Mutating an antibody Fv against Mycena LYR motif-containing protein 2

The starting design is an antibody Fv that lies across the helices of LYR motif-containing protein 2 from Mycena. All structures and binding outcomes here are predictions from a modelled interface, not measurements.

Target: MVLTLRHFILKQQVFNLYRYAIRNTRAIHDPLTRKETIMWIRAEFERNRHLTDLALIEDKLKMGRRELKQVLPTASSSSHSH

Starting design: VH: EVQLQESGPSLVKPSQTLSLTCSVTGDSMTFLQRSWIRKFPGNKLEYMGYILLGNYKFYHPSLKSRISITRDTSKNQHYLQLSSVTTEDTATYYCANRYLEYWGEGTLVTVSA VL: DIVLTQSPATLSVTPGDSVSLSCRASQSVSKYLHWYQQKSHESPRLLIKYGSILESGIPSRFSGSGSGTDFTLSINSVETEDFGMYFCQQSLELPYTFGGGTKLEIK

Predicted structure:
Amino acid sequence: MVLTLRHFILKQQVFNLYRYAIRNTRAIHDPLTRKETIMWIRAEFERNRHLTDLALIEDKLKMGRRELKQVLPTASSSSHSH
Amino acid sequence: EVQLQESGPSLVKPSQTLSLTCSVTGDSMTFLQRSWIRKFPGNKLEYMGYILLGNYKFYHPSLKSRISITRDTSKNQHYLQLSSVTTEDTATYYCANRYLEYWGEGTLVTVSA
Amino acid sequence: DIVLTQSPATLSVTPGDSVSLSCRASQSVSKYLHWYQQKSHESPRLLIKYGSILESGIPSRFSGSGSGTDFTLSINSVETEDFGMYFCQQSLELPYTFGGGTKLEIK
Repeated sequence: MVLTLRHFILKQQVFNLYRYAIRNTRAIHDPLTRKETIMWIRAEFERNRHLTDLALIEDKLKMGRRELKQVLPTASSSSHSH
Repeated sequence: EVQLQESGPSLVKPSQTLSLTCSVTGDSMTFLQRSWIRKFPGNKLEYMGYILLGNYKFYHPSLKSRISITRDTSKNQHYLQLSSVTTEDTATYYCANRYLEYWGEGTLVTVSA
Repeated sequence: DIVLTQSPATLSVTPGDSVSLSCRASQSVSKYLHWYQQKSHESPRLLIKYGSILESGIPSRFSGSGSGTDFTLSINSVETEDFGMYFCQQSLELPYTFGGGTKLEIK
């Protein structure tokens, strides 16, 4: 029961991170770079889509958030128009 | 079906620059990330570095002063340059994706006078 | 750099034997340990990822176990096509590092 709820919560966090990442590519002005970044985000989530080990999923969420901060424009000081 | 193919000179003289090309055919996802690995005589493997999205790079610290990994998006090609080579750089060179799931066939580069 | 130590260096077996190959890390790599096979004149082939996940297309006689510092690749009933080199590789920290390899050879 607890494992089932945690599995559902982690799936929601993965989906939310994916949607956040795709939406933030709008801040990338160069069309080729934006397209490649979208393709890369999709490939990274697809590579991990079928993981069932919850601890590994949690680790990859942490690593994914860090990597997305490096690749996507930051919103901490300002948001760049597109 | 992604295929990776290394190409370049098989013989390089000491002090020159080793230059290799990794060409990719098939699905475009492997075009975004490229690792380079080399295998020395005696079966020792060394991870050399990667490039992601053209501007995010990692280089092995022992190679940092001599290595350059770049790409040409229009040609779907990635490049390895290793300067000031010695006979100790003789190895089979492989390109792969960043996570080492897909490897090229490898190319032997001999550094000899 | 994280050092991976593989043992034994060479393992001589008869087809049909079951074997285990060891990889020990100098510090914990969590589950970020992967196993590769390399046959003569071929490129490395990913067998096991994240300690125990079988890569698609790899026969089920291959399995992996371990976490942290001690990892094992097992081959249940070795077949003639399994002879060659086996490497472990860690992906927790850059630079990624490889073990020195275990040669699996026919007795």

Binder residues carry H: (heavy) or L: (light) and are numbered sequentially along each chain; unprefixed residues belong to the target. The heavy chain covers a hydrophobic patch around Trp40 and forms salt bridges with Glu36, Arg47 and Glu67, while the light chain meets the stretch from Asp53 to Met63. Each round mutates the parent, the best design so far.

1. L:Ser30, which grazes Asp59 from CDR-L1, is mutated to Arg. The model predicts improved binding, and the mutation is kept. The arginine forms a salt bridge with Asp59, probably supplying reach and charge that serine lacks.

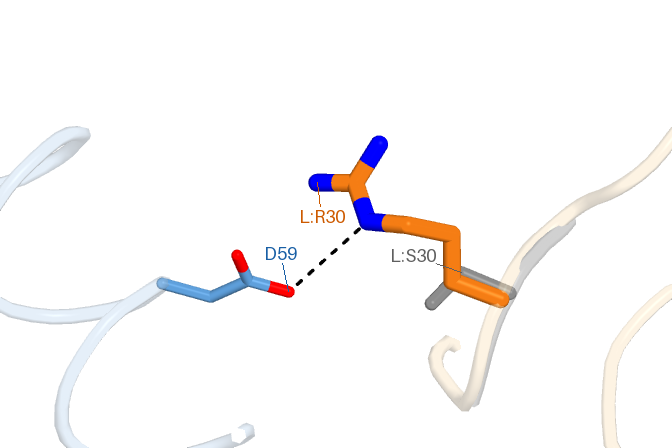
L:Ser30 to Arg beside Asp59, with the old side chain gray, the new one orange and target residues blue. Only one of the repeated predictions is pictured each time, with dashes for its possible hydrogen bonds; the description keeps to bonds found in a majority of the models.

2. H:Leu53, resting against Glu36, Trp40 and Val71 from CDR-H2, becomes Gly. This likely makes a looser binder, and the parent stands. No reliable pose emerges, but glycine presumably leaves the hydrophobic patch uncovered and the loop more flexible.

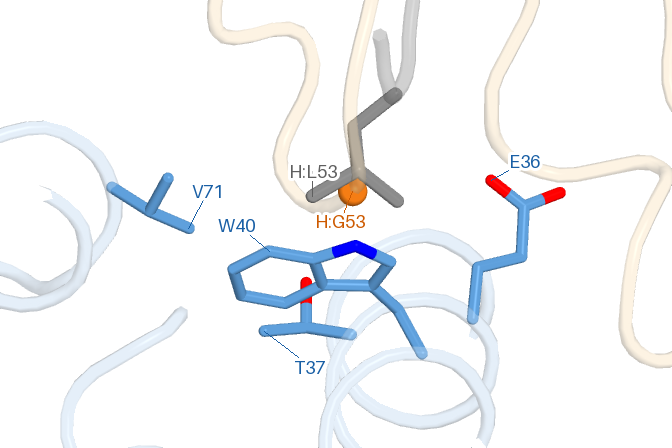
H:Leu53 to Gly near Glu36, Thr37, Trp40 and Val71.

3. This round combines H:Leu53 to Tyr, H:Tyr99 to Ala and L:Arg30 to Tyr. The leucine covers Trp40, the CDR-H3 tyrosine hydrogen-bonds to Glu44 and lies against Arg47, and the arginine pairs with Asp59. The variant is expected to prove far inferior and is discarded. Its placement is uncertain, and the loss cannot be assigned to any one mutation.

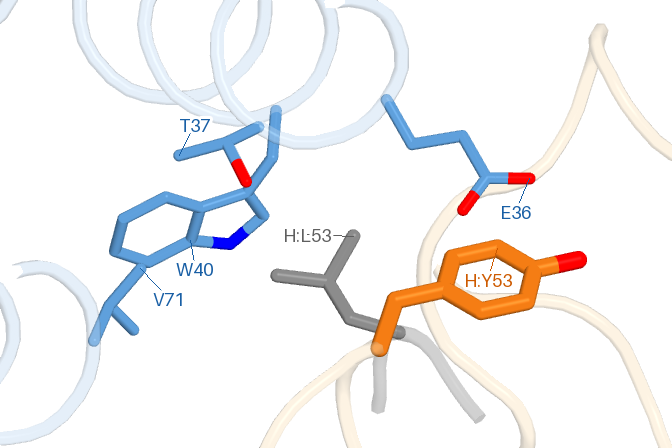
H:Leu53 to Tyr near Glu36, Trp40 and Val71.

4. H:Met29 in CDR-H1, only brushing Met39 in the parent, becomes Val. Predicted binding improves, and the variant becomes the parent. Valine sits against Ala43, while H:Leu53 gains contact with Thr37 and H:Tyr56 hydrogen-bonds to the Val71 backbone. The compact side chain may let the neighbouring loops settle closer.

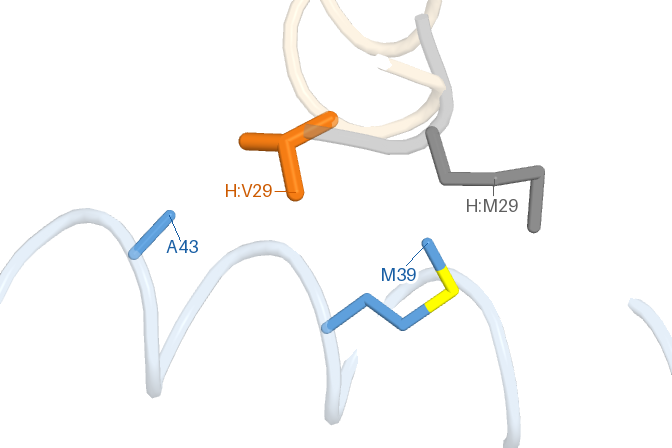
H:Met29 to Val beside Met39 and Ala43.

5. H:Leu53 to Gly is tried in the new parent, where leucine touches Glu36, Thr37 and Trp40. The binder is likely much looser, so leucine stays. Again the pose is unresolved, consistent with a need for side-chain packing here.

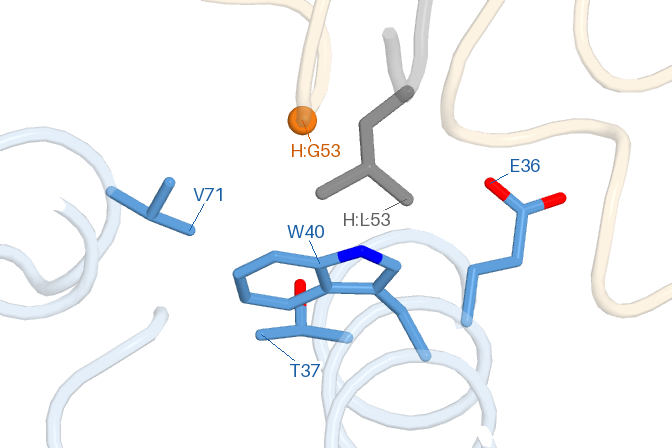
H:Leu53 to Gly near Glu36, Thr37 and Trp40.

6. H:Tyr99 to Trp alters the contact with Glu44 and Arg47, and L:Tyr32 to Ile replaces a ring lying on Leu56, Asp59 and Met63. The design is expected to prove superior, and both mutations are carried forward. Tryptophan preserves the tyrosine's interactions, whereas isoleucine only skims Leu56 and Asp59. H:Gln33 gains hydrogen bonds to Trp40 and Glu44, and L:Arg30 presses against Asp59. The interface may seat better overall, though neither mutation is tested alone.

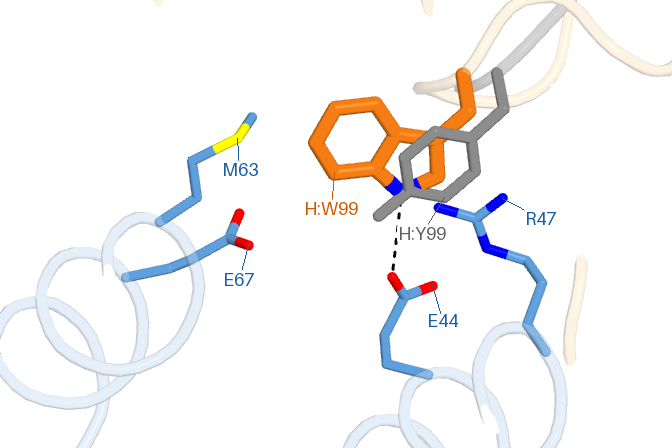
H:Tyr99 to Trp among Glu44, Arg47, Met63 and Glu67.

7. L:Lys31, salt-bridged to Asp53, becomes Glu, and L:Tyr50 in CDR-L2, which covers Leu56 and hydrogen-bonds to Lys60, becomes Ala. Modelled binding is severely impaired, and neither is kept. The glutamate lies near the like-charged Asp59, alanine scarcely reaches Leu56, and the heavy chain loses its hydrogen bonds to Glu44. Repulsion and lost packing plausibly both contribute.

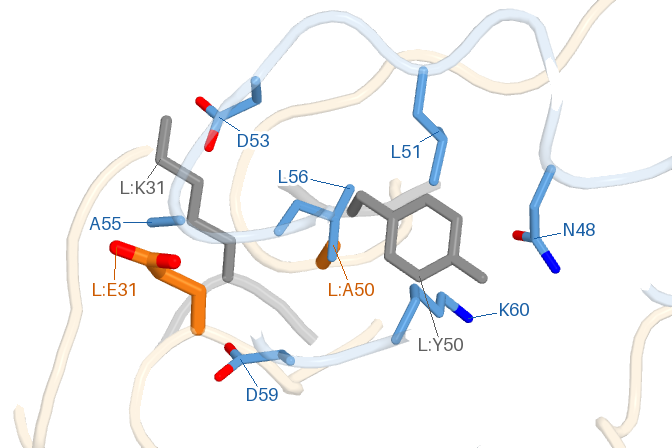
L:Tyr50 to Ala and L:Lys31 to Glu near Asp53, Leu56, Asp59 and Lys60.

8. H:Leu32, in contact with Glu36, Met39 and Trp40, becomes Glu, while H:Tyr56, lying on Gln70 and Val71, becomes His. The pair likely makes a much looser binder and is dropped. Histidine retains that packing and bonds to the Gln70 backbone, but glutamate finds no stable partner, and hydrogen bonds to Trp40 and Glu44 disappear. A carboxylate probably suits this oily, acid-edged patch poorly, although its effect is not isolated.

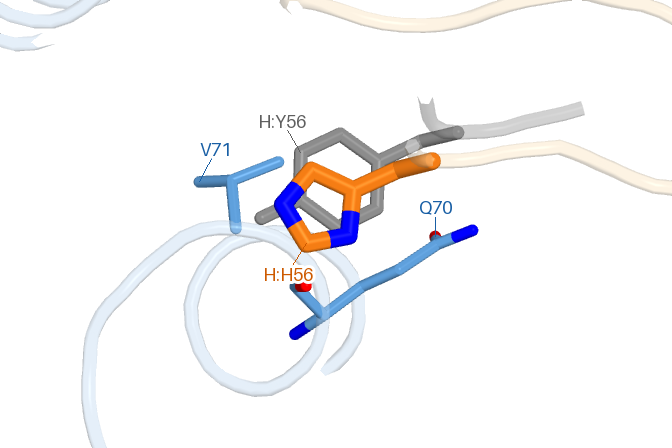
H:Tyr56 to His beside Gln70 and Val71.

9. L:Arg30, the salt-bridge partner of Asp59, is mutated to Tyr alone. The binder is expected to prove inferior, so arginine remains. Tyrosine touches Asp59 without complementing its charge, a likely cause of the decline; the heavy-chain hydrogen bonds to Glu44 also lapse.

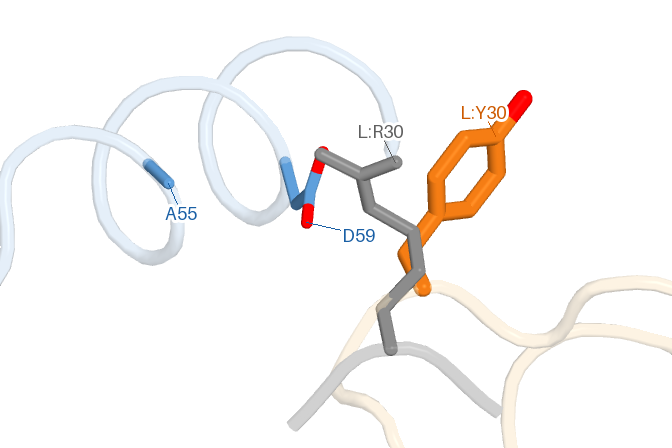
L:Arg30 to Tyr beside Ala55 and Asp59.

10. L:Arg30, still paired with Asp59, becomes Val. The model predicts impaired binding, and the parent is retained. Valine also touches Asp59, and nothing is lost elsewhere, which points more directly to the missing salt bridge.

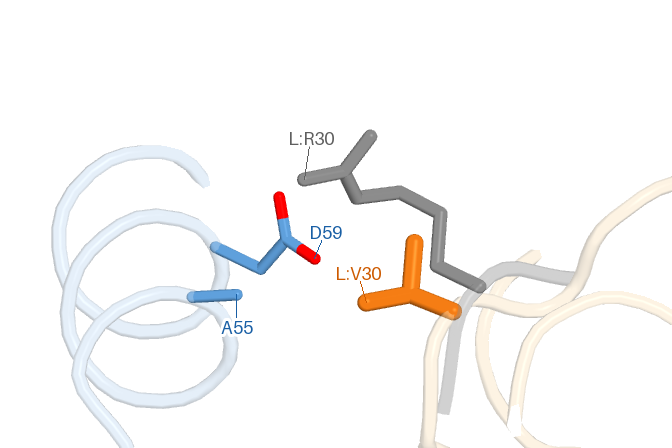
L:Arg30 to Val beside Ala55 and Asp59.

11. The mutations are H:Gln33 to Trp, H:Leu53 to Val and H:Tyr56 to Arg. The glutamine hydrogen-bonds to Trp40 and Glu44, the leucine meets Glu36, Thr37 and Trp40, and the tyrosine holds Gln70 and Val71. Together they likely make a tighter binder, which becomes the parent. H:Trp33 lies against Glu36, Met39 and Trp40, partly taking over from H:Leu32, and both it and the H:Gly54 backbone hydrogen-bond to Glu36. Valine keeps the leucine's contacts and adds Val71; arginine keeps the tyrosine's packing without its backbone bond. Fuller coverage of the Trp40 patch may explain the gain, which belongs to the combination.

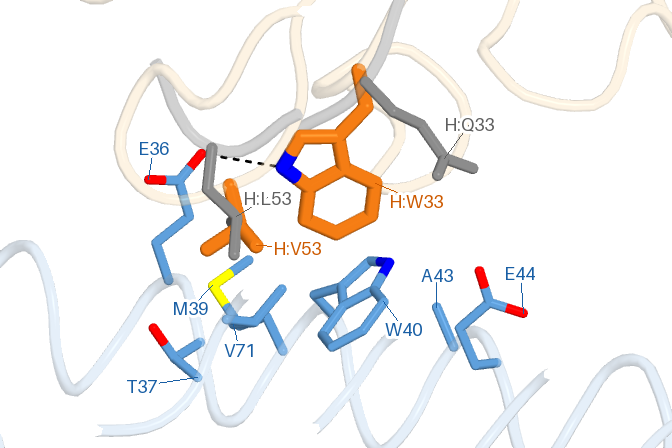
H:Leu53 to Val and H:Gln33 to Trp around Glu36, Met39, Trp40 and Val71.

12. H:Phe31, which has no lasting target contact, becomes Ser, and H:Trp99, against Glu44 and Arg47, reverts to Tyr. The variant is expected to prove far inferior and is set aside. Serine is likewise unengaged and tyrosine keeps the same partners, although H:Trp33 loses Glu36 and H:Leu32 loses Met39. Contacts at the mutated sites do not explain so large a decline.

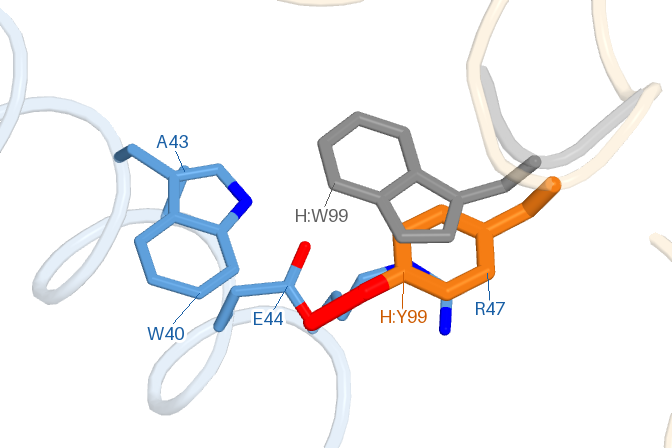
H:Trp99 to Tyr near Trp40, Glu44 and Arg47.

13. H:Leu32 to Gly, H:Arg98 to Ser and L:Ser91 to His change residues that respectively touch Met39, pair with Glu67 and graze Met63. Computed binding falls sharply, and the parent stands. Without a dependable pose, lost packing, lost charge pairing and crowding by histidine all remain possible causes.

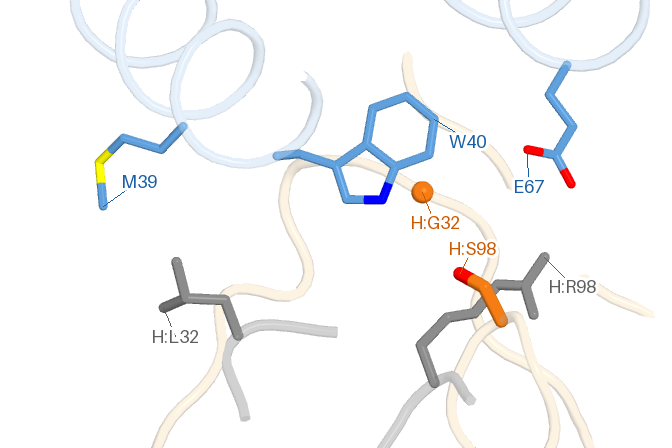
H:Arg98 to Ser and H:Leu32 to Gly with Met39, Trp40 and Glu67.

14. H:Leu52, lying on Trp40, becomes Gly; L:Tyr50, against Leu56 and Lys60, becomes His; and L:Ser91, brushing Met63, becomes Ala. The result is likely a looser binder and is not adopted. Both light-chain replacements preserve their contacts, but glycine leaves Trp40, the pose shifts, and H:Trp33 loses Glu36 and Met39. The leucine may therefore help to position the heavy chain.

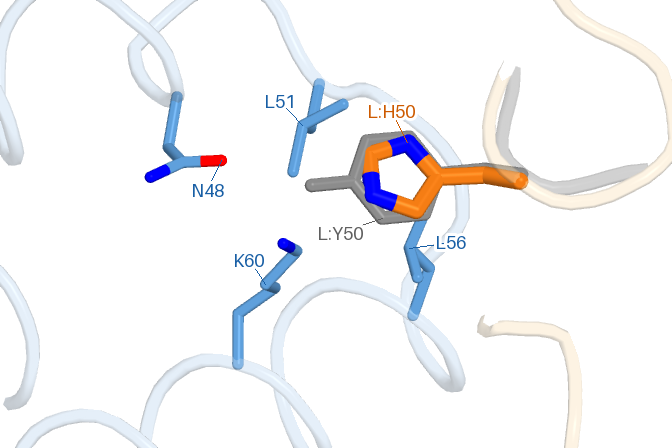
L:Tyr50 to His near Asn48, Leu51, Leu56 and Lys60.

15. H:Leu32, touching Met39, becomes Asn, and L:Arg30, paired with Asp59, becomes Thr. The binder is expected to prove inferior, and both are discarded. Asparagine only grazes Glu36, while threonine hydrogen-bonds to Asp59. These neutral polar contacts seem not to replace hydrophobic packing and a salt bridge.

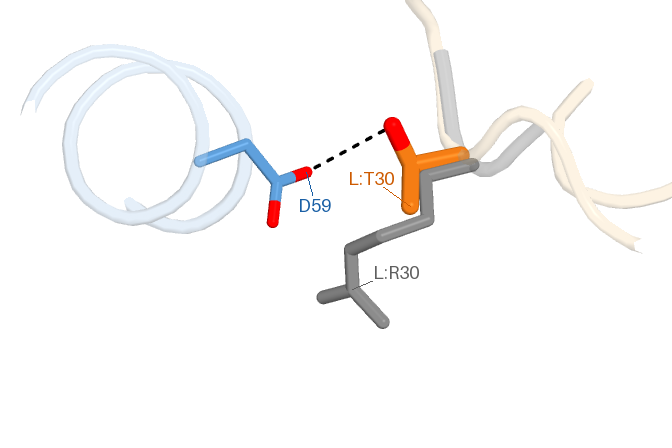
L:Arg30 to Thr beside Asp59.

16. H:Trp33 to Gly and H:Val53 to Trp alter residues bearing on Glu36 and Trp40, while L:Arg30 to Tyr alters the partner of Asp59. The model predicts greatly impaired binding, leaving the parent in place. The complex cannot be placed with confidence; added bulk in CDR-H2 apparently does not offset the other losses and may itself crowd the patch.

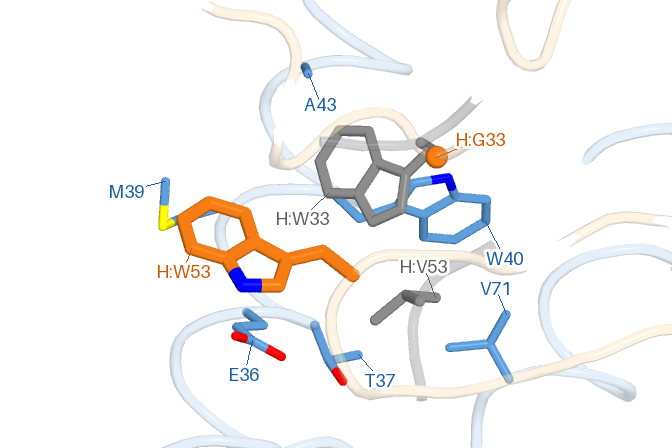
H:Val53 to Trp and H:Trp33 to Gly around Glu36, Met39, Trp40 and Val71.

17. L:Arg30 to Tyr, opposite Asp59, is tried alone in the current parent. It likely makes a much looser binder and is rejected. The ring touches Asp59 without a salt bridge, and H:Leu52 parts from Trp40. Lost charge pairing is again the probable cause, though the contacts do not clearly explain the larger penalty.

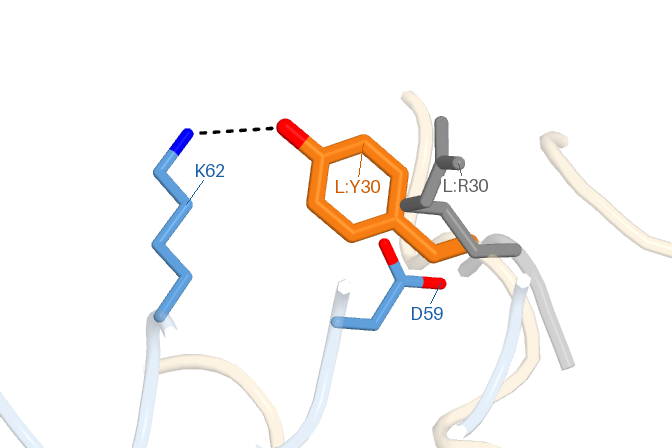
L:Arg30 to Tyr beside Asp59 and Lys62.

18. H:Trp33, on Glu36, Met39 and Trp40, becomes Phe; H:Arg56, on Gln70 and Val71, becomes Tyr; and H:Trp99, on Glu44 and Arg47, becomes Tyr. The variant is expected to prove far inferior and is not kept. H:Phe33 retains only Trp40 and H:Tyr56 only Gln70, while H:Tyr99 keeps its partners. Phenylalanine lacks the indole NH that bonded to Glu36, and the H:Gly54 bond also goes, so a weaker hold on Glu36 may contribute.

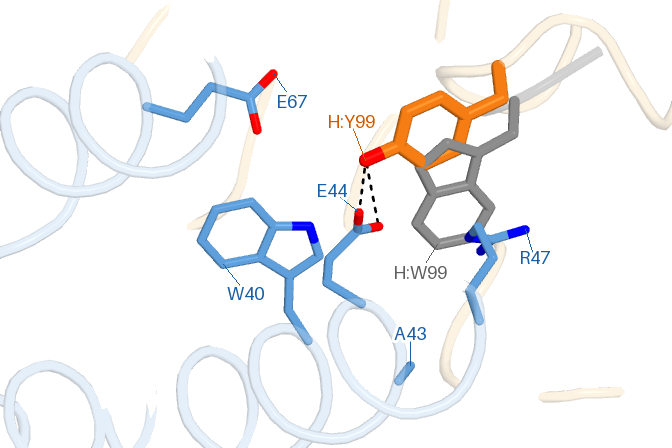
H:Trp99 to Tyr near Trp40, Glu44, Arg47 and Glu67.

The best design comes from round 11 and is predicted to bind far better than the start, with a confidently modelled interface. It carries H:Met29 to Val, H:Gln33 to Trp, H:Leu53 to Val, H:Tyr56 to Arg, H:Tyr99 to Trp, L:Ser30 to Arg and L:Tyr32 to Ile.

Final design: VH: EVQLQESGPSLVKPSQTLSLTCSVTGDSVTFLWRSWIRKFPGNKLEYMGYILVGNRKFYHPSLKSRISITRDTSKNQHYLQLSSVTTEDTATYYCANRWLEYWGEGTLVTVSA VL: DIVLTQSPATLSVTPGDSVSLSCRASQSVRKILHWYQQKSHESPRLLIKYGSILESGIPSRFSGSGSGTDFTLSINSVETEDFGMYFCQQSLELPYTFGGGTKLEIK

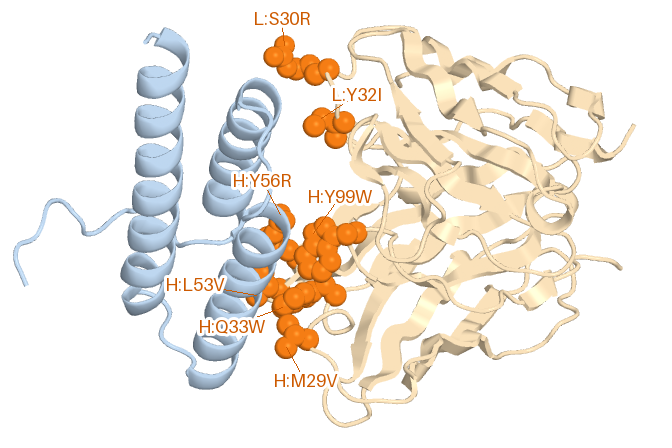
The final complex, with the target pale blue, the binder pale orange and side chains that differ from the start as orange spheres.

The predictions favor hydrophobic coverage of Met39 and Trp40, provided by compact H:Val29, aliphatic H:Leu32, H:Leu52 and H:Val53, and H:Trp33, which also hydrogen-bonds to Glu36. Aromatic hydrogen-bond partners suit the other sites, with H:Trp99 at Glu44 and Arg47 and L:Tyr50 at Leu56 and Lys60. Complementary charges complete the interface: most clearly L:Arg30 with Asp59, but also L:Lys31 with Asp53, H:Arg71 with Glu36, H:Arg98 with Glu67 and H:Glu101 with Arg47. Only H:29, H:53 and L:30 are tested singly, so the other preferences are less certain. The predictions disfavor neutral residues at L:30 and glycine at H:53, along with combinations that strip side chains from the Trp40 patch, shrink either tryptophan, put a large ring at H:53 or place acids beside the target's carboxylates.